# Mutations at the interface between a minibinder and a corrinoid adenosyltransferase

The target was a corrinoid adenosyltransferase from the Patescibacteria group. The site lay mainly on its helices, with neighbouring strand and loop residues, and mixed hydrophobic and charged side chains.

Target sequence: MLYTKKGDNGTTKLFNCPQGTRVRKSELVFEALGTVDELNCMLGYTKVLARNAKQMLFMKTIKVSYENILEKTQQALFLVQAELGGSPIHIKSDHISYLEDVVFEVETVLPPINSFIIYGGGQVGAYLDLSRAVARRAERLVIAVFEKQNQSIHSNTFKFLNRLSSALYALARYANYEEGYTEKKPDYK

The starting design, an 86-residue minibinder, met this surface with helix 2, helix 3 and its C-terminal loop.

Starting sequence: GLSLAEIIATAIGFIIAQIINAIKAKKLKKKLAKGEGDPEEVKAEIEVAEHLVRNNKQKLKRHLRKELLGITLDDEMDKKYNPPAQ

Predicted complex (target, then binder):
Amino acid sequence: MLYTKKGDNGTTKLFNCPQGTRVRKSELVFEALGTVDELNCMLGYTKVLARNAKQMLFMKTIKVSYENILEKTQQALFLVQAELGGSPIHIKSDHISYLEDVVFEVETVLPPINSFIIYGGGQVGAYLDLSRAVARRAERLVIAVFEKQNQSIHSNTFKFLNRLSSALYALARYANYEEGYTEKKPDYK
Amino acid sequence: GLSLAEIIATAIGFIIAQIINAIKAKKLKKKLAKGEGDPEEVKAEIEVAEHLVRNNKQKLKRHLRKELLGITLDDEMDKKYNPPAQ
């Protein structure tokens, strides 16, 4: 479903809607799919950077690579893409709890962060912050598809996307911490 | 939800786990100083024990915030990791 539509108008092949409505609603779905795909690609690039940096996180009693964490996240994003494409496949509770565990484990090392920081630092952290911004845009677009197209989107999908931006933020902070980079707060004076 | 007794018993469990792992880390550091065992394996065991101290401290914090203050994980995730507008 995600890859098989040819280069005509394409809108009618995704959804069964009135013609005028189909054009507008299909544009939102294409924007949502494209943005989730962009996020998935960005995590693919970031996991390569994380592999090269050998970035790790303790999960319970073992160290887990950021490469593995991000790849599991990519697998979950393919479920979101399938659901947006009309499949009954959806995010499961363990995909959500995995992201919650990531945040929990970062919080065992770093205090909760309650303010903006100036993004940047190491490559892994910088790209995770960029990925987080795209994840927030993807979340808004998925909500818009649900609200404006009456498309069935599972409540787990919204919760997962909410947790994803939090997990990416936490992973970025920990990546910079592990490199010894001191993050700065913006000055609003 | 949990009774007060259950809240306290769970909190005590996390505190005990912190103490047990802190003692384990201390014993392992003495072992390393004596040159006993493979130093890289002993260092890795210290790292795990120290992580479990921090892990149980965080479990206690989340437990008390939820059970005594009513602060849910959803509340914390939405407020902490979404930058404020200003």

All structures, and all judgements of whether binding rose, fell or held steady, came from computation rather than measurement. Each mutant was built from and compared with the best design at that point, called the reference. Residues belong to the binder unless assigned to the target.

## Helix 3, the C-terminal loop and their neighbours

The first mutant was Q58->A + K80->Y. In helix 2, Q58 had rested against target F104, E107 and T108, hydrogen-bonding to that glutamate. In helix 3, K80 had formed a salt bridge with target E107 and touched target P112. The mutant was expected to be a stronger binder and became the reference. A58 kept only target F104, whereas Y80 lay against target V103, E107, I113, S166 and A170. Its neighbour Y81 exchanged contacts with target V103 and E107 for hydrogen bonds to target R136 and E139. Seating a ring on this largely nonpolar patch may have outweighed the lost polar bonds, although neither mutation was tested alone.

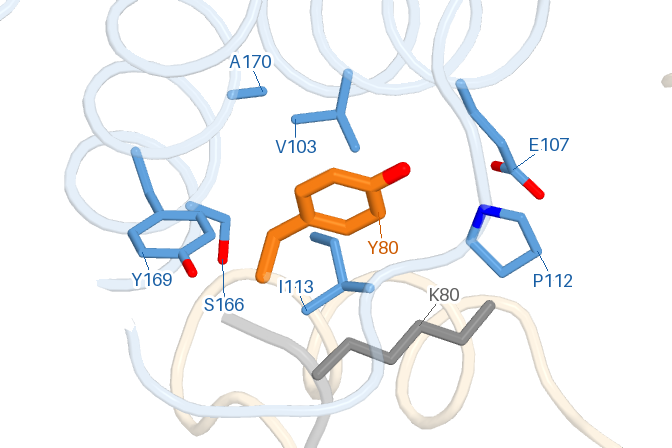
K80->Y, with the old side chain in gray, the new one in orange and target residues including V103, E107, I113 and A170 in blue. Here and below, any dashes link polar atoms that lie close in one sampled model; the text counts only contacts that most of the models share.

In K79->Y + P84->Y, the lysine had only grazed target E107 and I113, and the loop proline had rested on target I113 and N114. A much weaker binder was predicted. Y79 merely brushed target N114, Y84 lay against target F116 and R136, and Y80 lost target V103, I113 and S166. Replacing the rigid proline may have rearranged the loop at the expense of Y80.

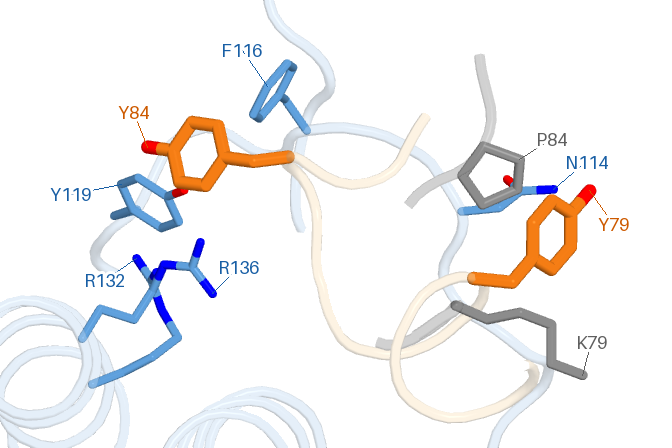
K79->Y + P84->Y near target N114, F116 and R136, with the old binder laid onto the new pose.

M77->W + P84->S changed the same proline along with M77, which had fitted against target E100, V103 and R163 and hydrogen-bonded through its backbone to target S166. This mutant was expected to bind far more weakly. W77 kept those neighbours and S84 touched target F116, but the binder shifted, parting Y80 from target S166 and breaking the backbone hydrogen bond from Y81 to target R136. The indole was probably too bulky for the space methionine had occupied.

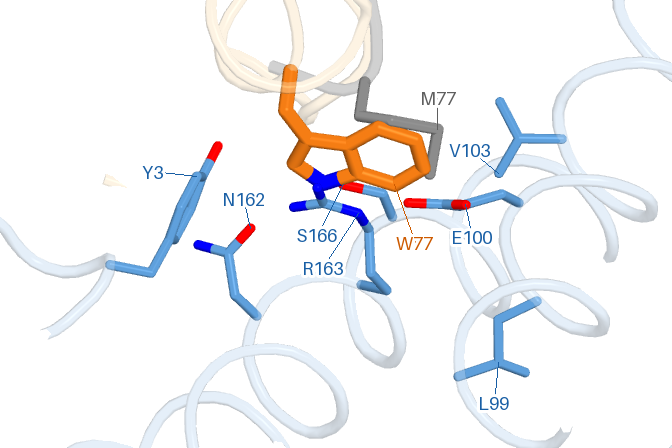
M77->W among target E100, V103, R163 and S166.

R54->N + D74->V replaced an arginine that had leaned on target V109 and an aspartate that had formed a salt bridge with target R163. The expected result was a weaker binder. N54 scarcely reached target T108, and V74 lay against target E100 and R163. The binder moved, and Y80 lost target V103 and S166. Valine's packing seemed a poor substitute for a charge pair, though shortening residue 54 may also have mattered.

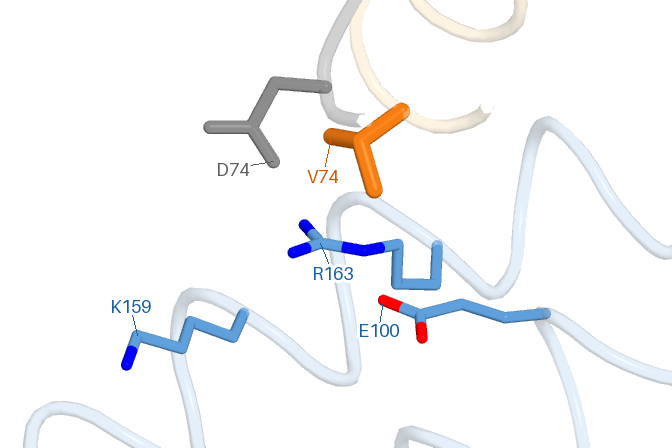
D74->V beside target E100, K159 and R163.

In the loop, P83->R + Q86->I removed a proline seated on target F116 and Y169 and a terminal glutamine that had skimmed target N114 and S115. Predicted binding was weaker than for the reference. R83 only brushed target N114, I86 found no lasting partner, and Y80 lost target I113. The loss of proline's compact ring against the aromatic side chains was a plausible cause.

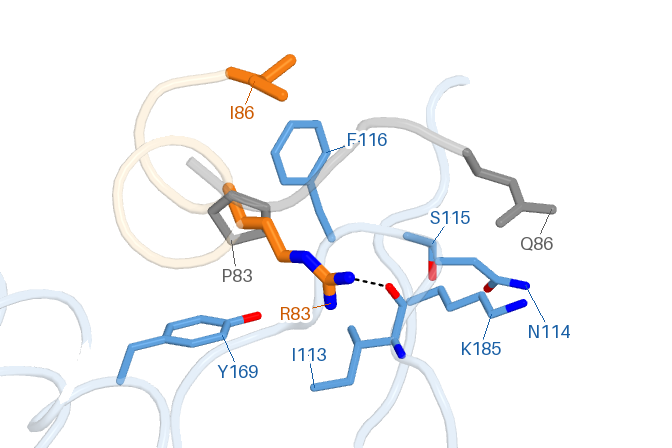
P83->R + Q86->I near target N114, S115, F116 and Y169.

D74->Y + M77->H altered both the salt bridge to target R163 and the methionine lying on target E100, V103 and R163. The pair was expected to make a far weaker binder. The mutant could not be placed reliably on the target, so its contacts were unknown. Rigid rings may have fitted poorly where a small anion and a flexible chain had been.

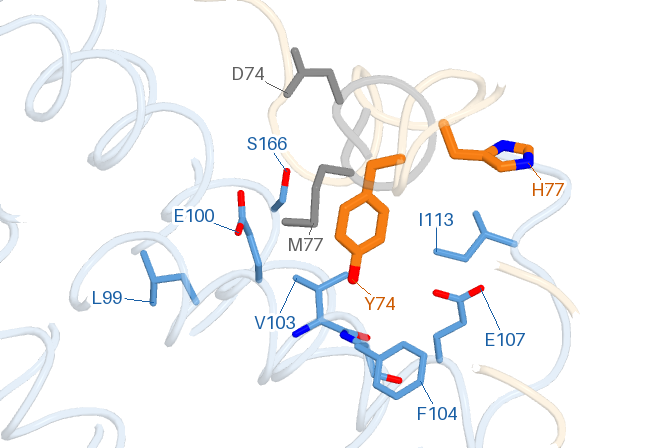
D74->Y + M77->H laid onto the earlier design's pose, near target E100, V103, F104 and S166.

Next came E47->D + Y80->V. E47 had touched target F58 and paired with target K63, while Y80 had covered the patch around target V103, I113 and A170. Binding was expected to be much weaker. D47 retained target F58 but not the salt bridge, V80 reached only target Y169, and Y81 lost its hydrogen bonds to target R136 and E139. Both replacements appeared too short to do the work of their predecessors.

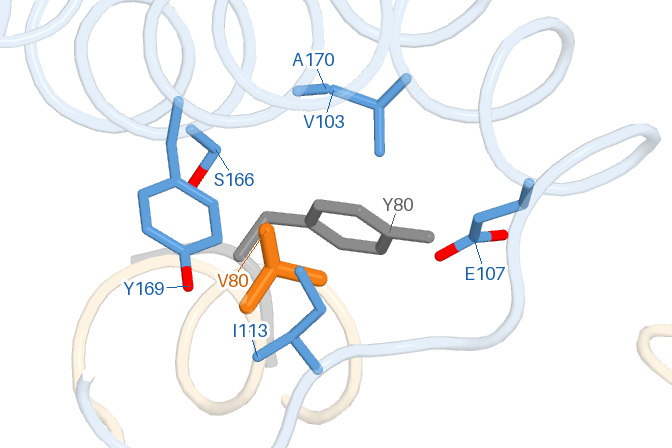
Y80->V with target V103, E107, I113, Y169 and A170.

K59->Y + P83->E changed a lysine that had lain against target F104 and the proline on target F116 and Y169. The prediction was for a far weaker binder. No dependable arrangement of the complex emerged, leaving no contacts to explain the result. Putting a charge beside the aromatic partners of the proline was one possible cost.

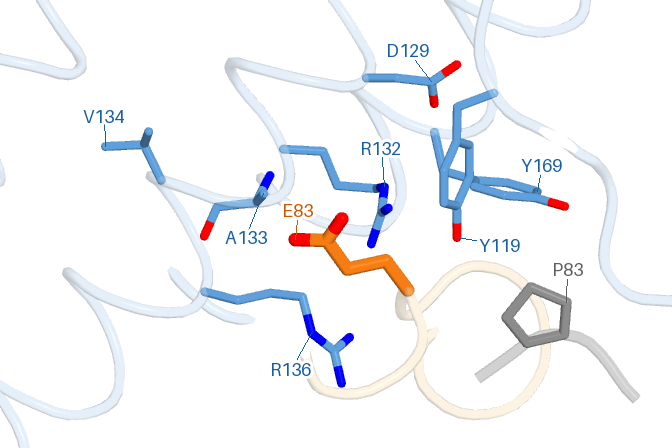
P83->E laid onto the earlier design's pose, near target Y119, R132, R136 and Y169.

## Helix 2 and the surface around target K60 and F104

In L52->F + D74->G, the leucine had contacted target T61 and the aspartate had paired with target R163. This mutant was also expected to be a much weaker binder, and its position on the target was uncertain. Glycine could not form the salt bridge and may have loosened helix 3, while phenylalanine may have crowded the target loop.

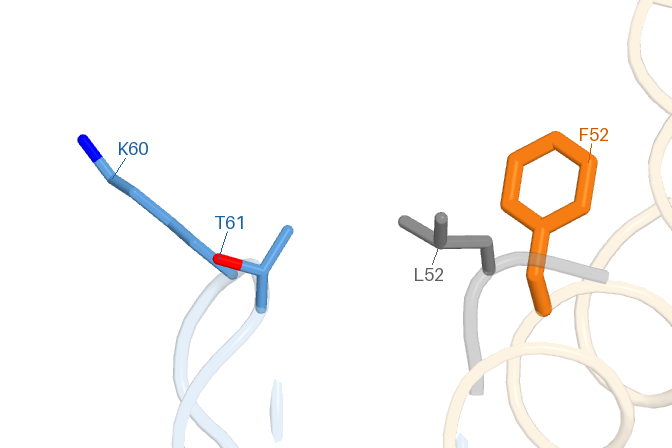
L52->F laid onto the earlier design's pose, beside target K60 and T61.

N55->Y + D78->N replaced an asparagine hydrogen-bonded to target E105 and an aspartate with no persistent target contact. A far stronger binder was expected, and both mutations were carried into the new reference. Y55 spread across target K60, F104 and E105, and R54 gained contact with target T108, while N78 remained without a steady partner. The broad packing of the tyrosine was the likelier explanation, but a contribution from removing the charge at position 78 could not be excluded.

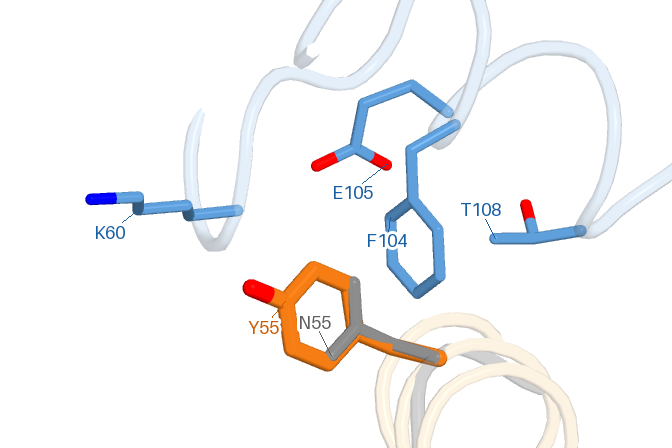
N55->Y among target K60, F104, E105 and T108.

H51->M + R62->N changed two further helix 2 residues. H51 had rested on target F58 and K60, with hydrogen bonds to the backbone of target K60 and to target E105. R62 had lain on target F104 and formed a salt bridge with target E107. Against the new reference, the mutant was predicted to bind much more weakly. Its placement was too uncertain to assign contacts. Methionine lacks histidine's hydrogen-bonding groups and asparagine lacks arginine's charge and reach, so helix 2 may have lost its polar anchors.

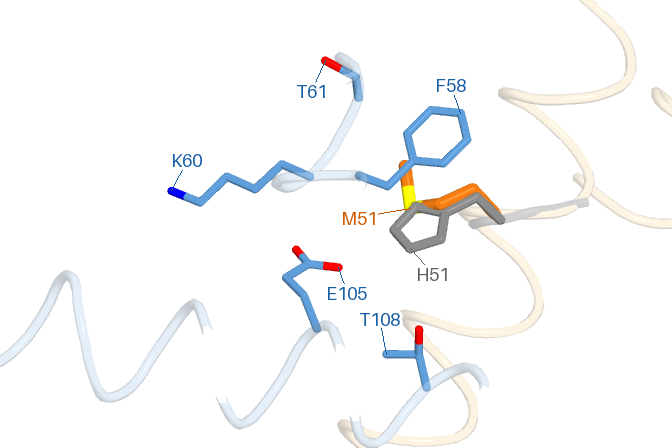
H51->M laid onto the earlier design's pose, near target F58, K60 and E105.

## The helix 3 face and its flanking contacts

M77->Y + K79->E replaced the methionine on target E100, V103 and R163, and a lysine that in this reference paired with target E107. The combination was expected to be a far weaker binder. Y77 kept methionine's neighbours but lost the backbone hydrogen bond to target S166, E79 made no stable contact, and Y80 came away from target V103 and A170. The new ring may have displaced Y80, with the charge reversal adding to the cost.

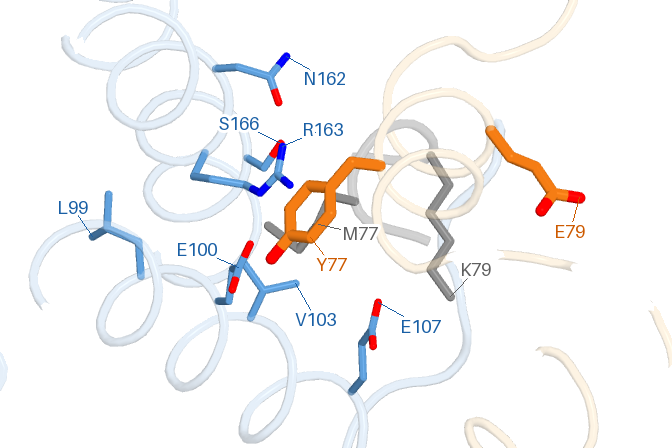
M77->Y + K79->E with target E100, V103, E107, R163 and S166.

Y55->H + D74->L exchanged the tyrosine spanning target K60, F104 and E105 and the aspartate paired with target R163. Expected binding fell sharply. H55 touched target F104 and hydrogen-bonded to target E105 but missed target K60, and L74 only grazed target N162 and R163. Y81 also lost its bonds to target R136 and E139. The smaller ring, the missing salt bridge or both could have been responsible.

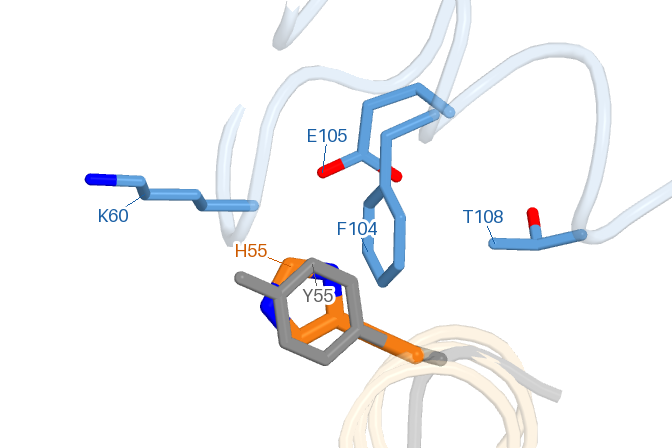
Y55->H beside target K60, F104, E105 and T108.

Q18->M + M77->W combined a helix 1 position that had no regular target partner with the methionine against target E100, V103 and R163. Again a much weaker binder was predicted. M18 likewise made no lasting contact. W77 held the local partners, but the binder shifted and Y80 lost target V103, E107 and S166. With residue 18 outside the interface, crowding by tryptophan was the most plausible reading.

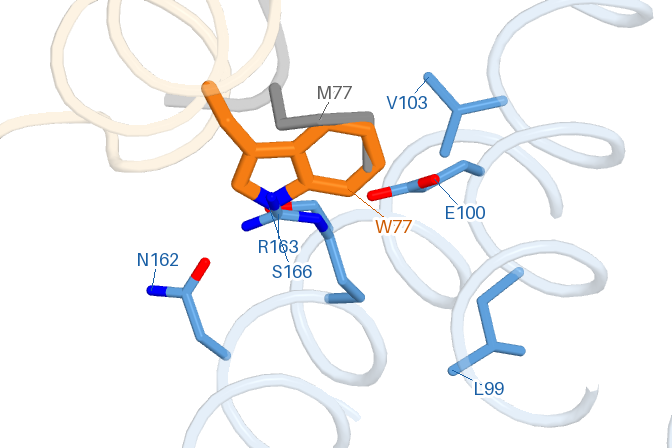
M77->W with target L99, E100, V103, R163 and S166.

M77->R + A85->S changed that methionine together with a loop alanine that had lightly touched target N114 and S115. The mutant was expected to be a far weaker binder. R77 retained only target V103, S85 brushed target F116 and Y188, and Y80 lost target S166 and A170. A cation was probably ill suited to a packing position beside target R163.

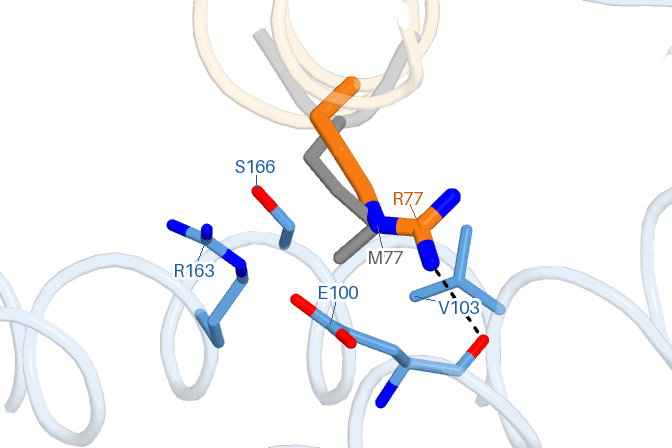
M77->R among target E100, V103, R163 and S166.

In E47->W + Y81->H, the glutamate had touched target F58 and paired with target K63. The tyrosine had lain against target R136, E139 and S165, hydrogen-bonding to the arginine and the glutamate. Much weaker binding was expected. W47 kept target F58 without the salt bridge, while H81 hydrogen-bonded instead to target S165, S166 and the backbone of target N162. These new bonds apparently did not make up for the lost interactions with charged target residues.

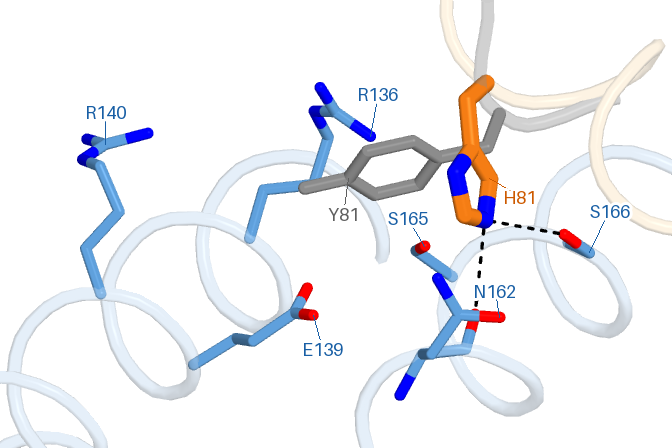
Y81->H with target R136, E139, N162, S165 and S166.

M77->S + P83->I replaced the methionine on target E100, V103 and R163 and the proline on target F116. This too was expected to be a much weaker binder. S77 hardly reached target S166, I83 only skimmed target F116 and R136, and Y80 lost target A170. Serine was probably too small to fill methionine's place, and isoleucine did not reproduce proline's fit.

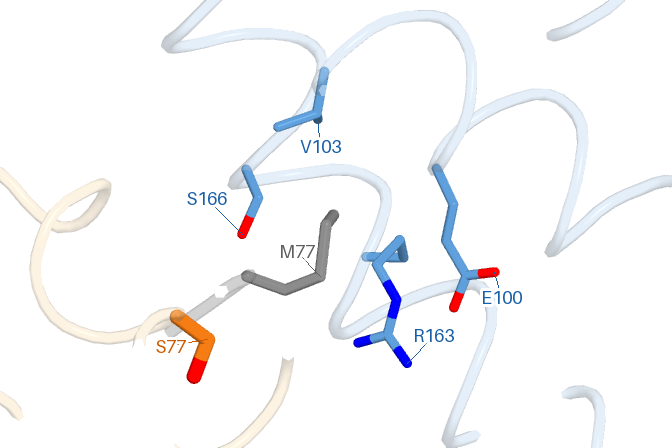
M77->S beside target E100, V103, R163 and S166.

M77->W + P83->Y put aromatic residues at the same two positions, which had centred on target V103 and F116, respectively. The computed outcome was a far weaker binder. W77 packed against target E100, V103, R163 and S166, and Y83 kept target F116. However, the binder shifted, as in every W77 mutant, and Y80 lost target V103, E107 and I113. The added bulk seemed to preserve local contacts while prying Y80 from its patch.

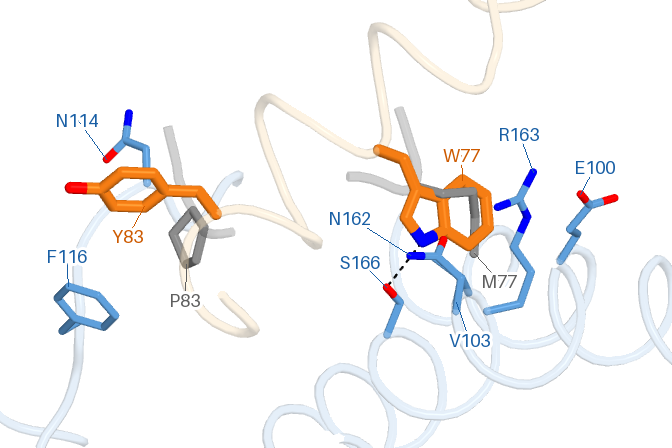
M77->W + P83->Y with target E100, V103, F116, R163 and S166.

## The interface as a whole

The best design carried Q58->A + K80->Y and N55->Y + D78->N. It was expected to be a far stronger binder than the starting design, and its interface was modelled with confidence.

Final sequence: GLSLAEIIATAIGFIIAQIINAIKAKKLKKKLAKGEGDPEEVKAEIEVAEHLVRYNKAKLKRHLRKELLGITLDDEMNKYYNPPAQ

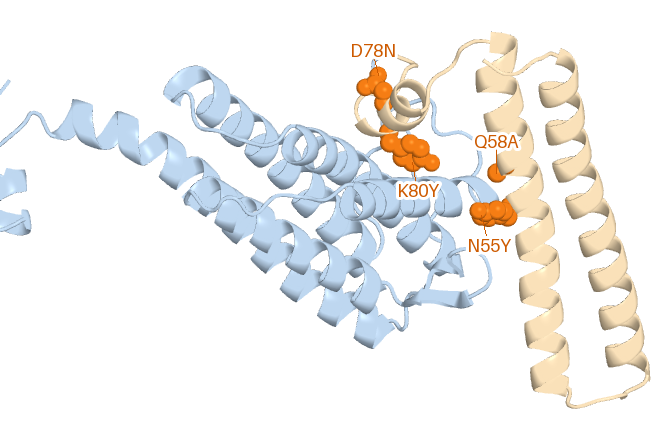
The final complex, with the target in pale blue, the binder in pale orange and side chains that differ from the start as orange spheres.

The predictions favored tyrosines at two binder positions: 55, across target K60, F104 and E105, and 80, on the patch formed by target V103, E107, I113, S166, Y169 and A170. They also favored a flexible, nonpolar methionine at 77, a tyrosine at 81 reaching target R136 and E139, and prolines at 83 and 84 against target F116 and N114. Polar contacts framed this packing: E47 with target K63, H51 with target K60 and E105, R62 and K79 with target E107, and D74 with target R163.

Because mutations always came in pairs, these individual roles remained inferences. The predictions argued against aromatic, charged or very small residues at 77, against removing the aspartate at 74 or the loop prolines, and against trading salt bridges for bulk. Added rings were favored where they broadened packing at 55 and 80, whereas new contacts elsewhere were disfavored when they came with a disturbed Y80 or Y81.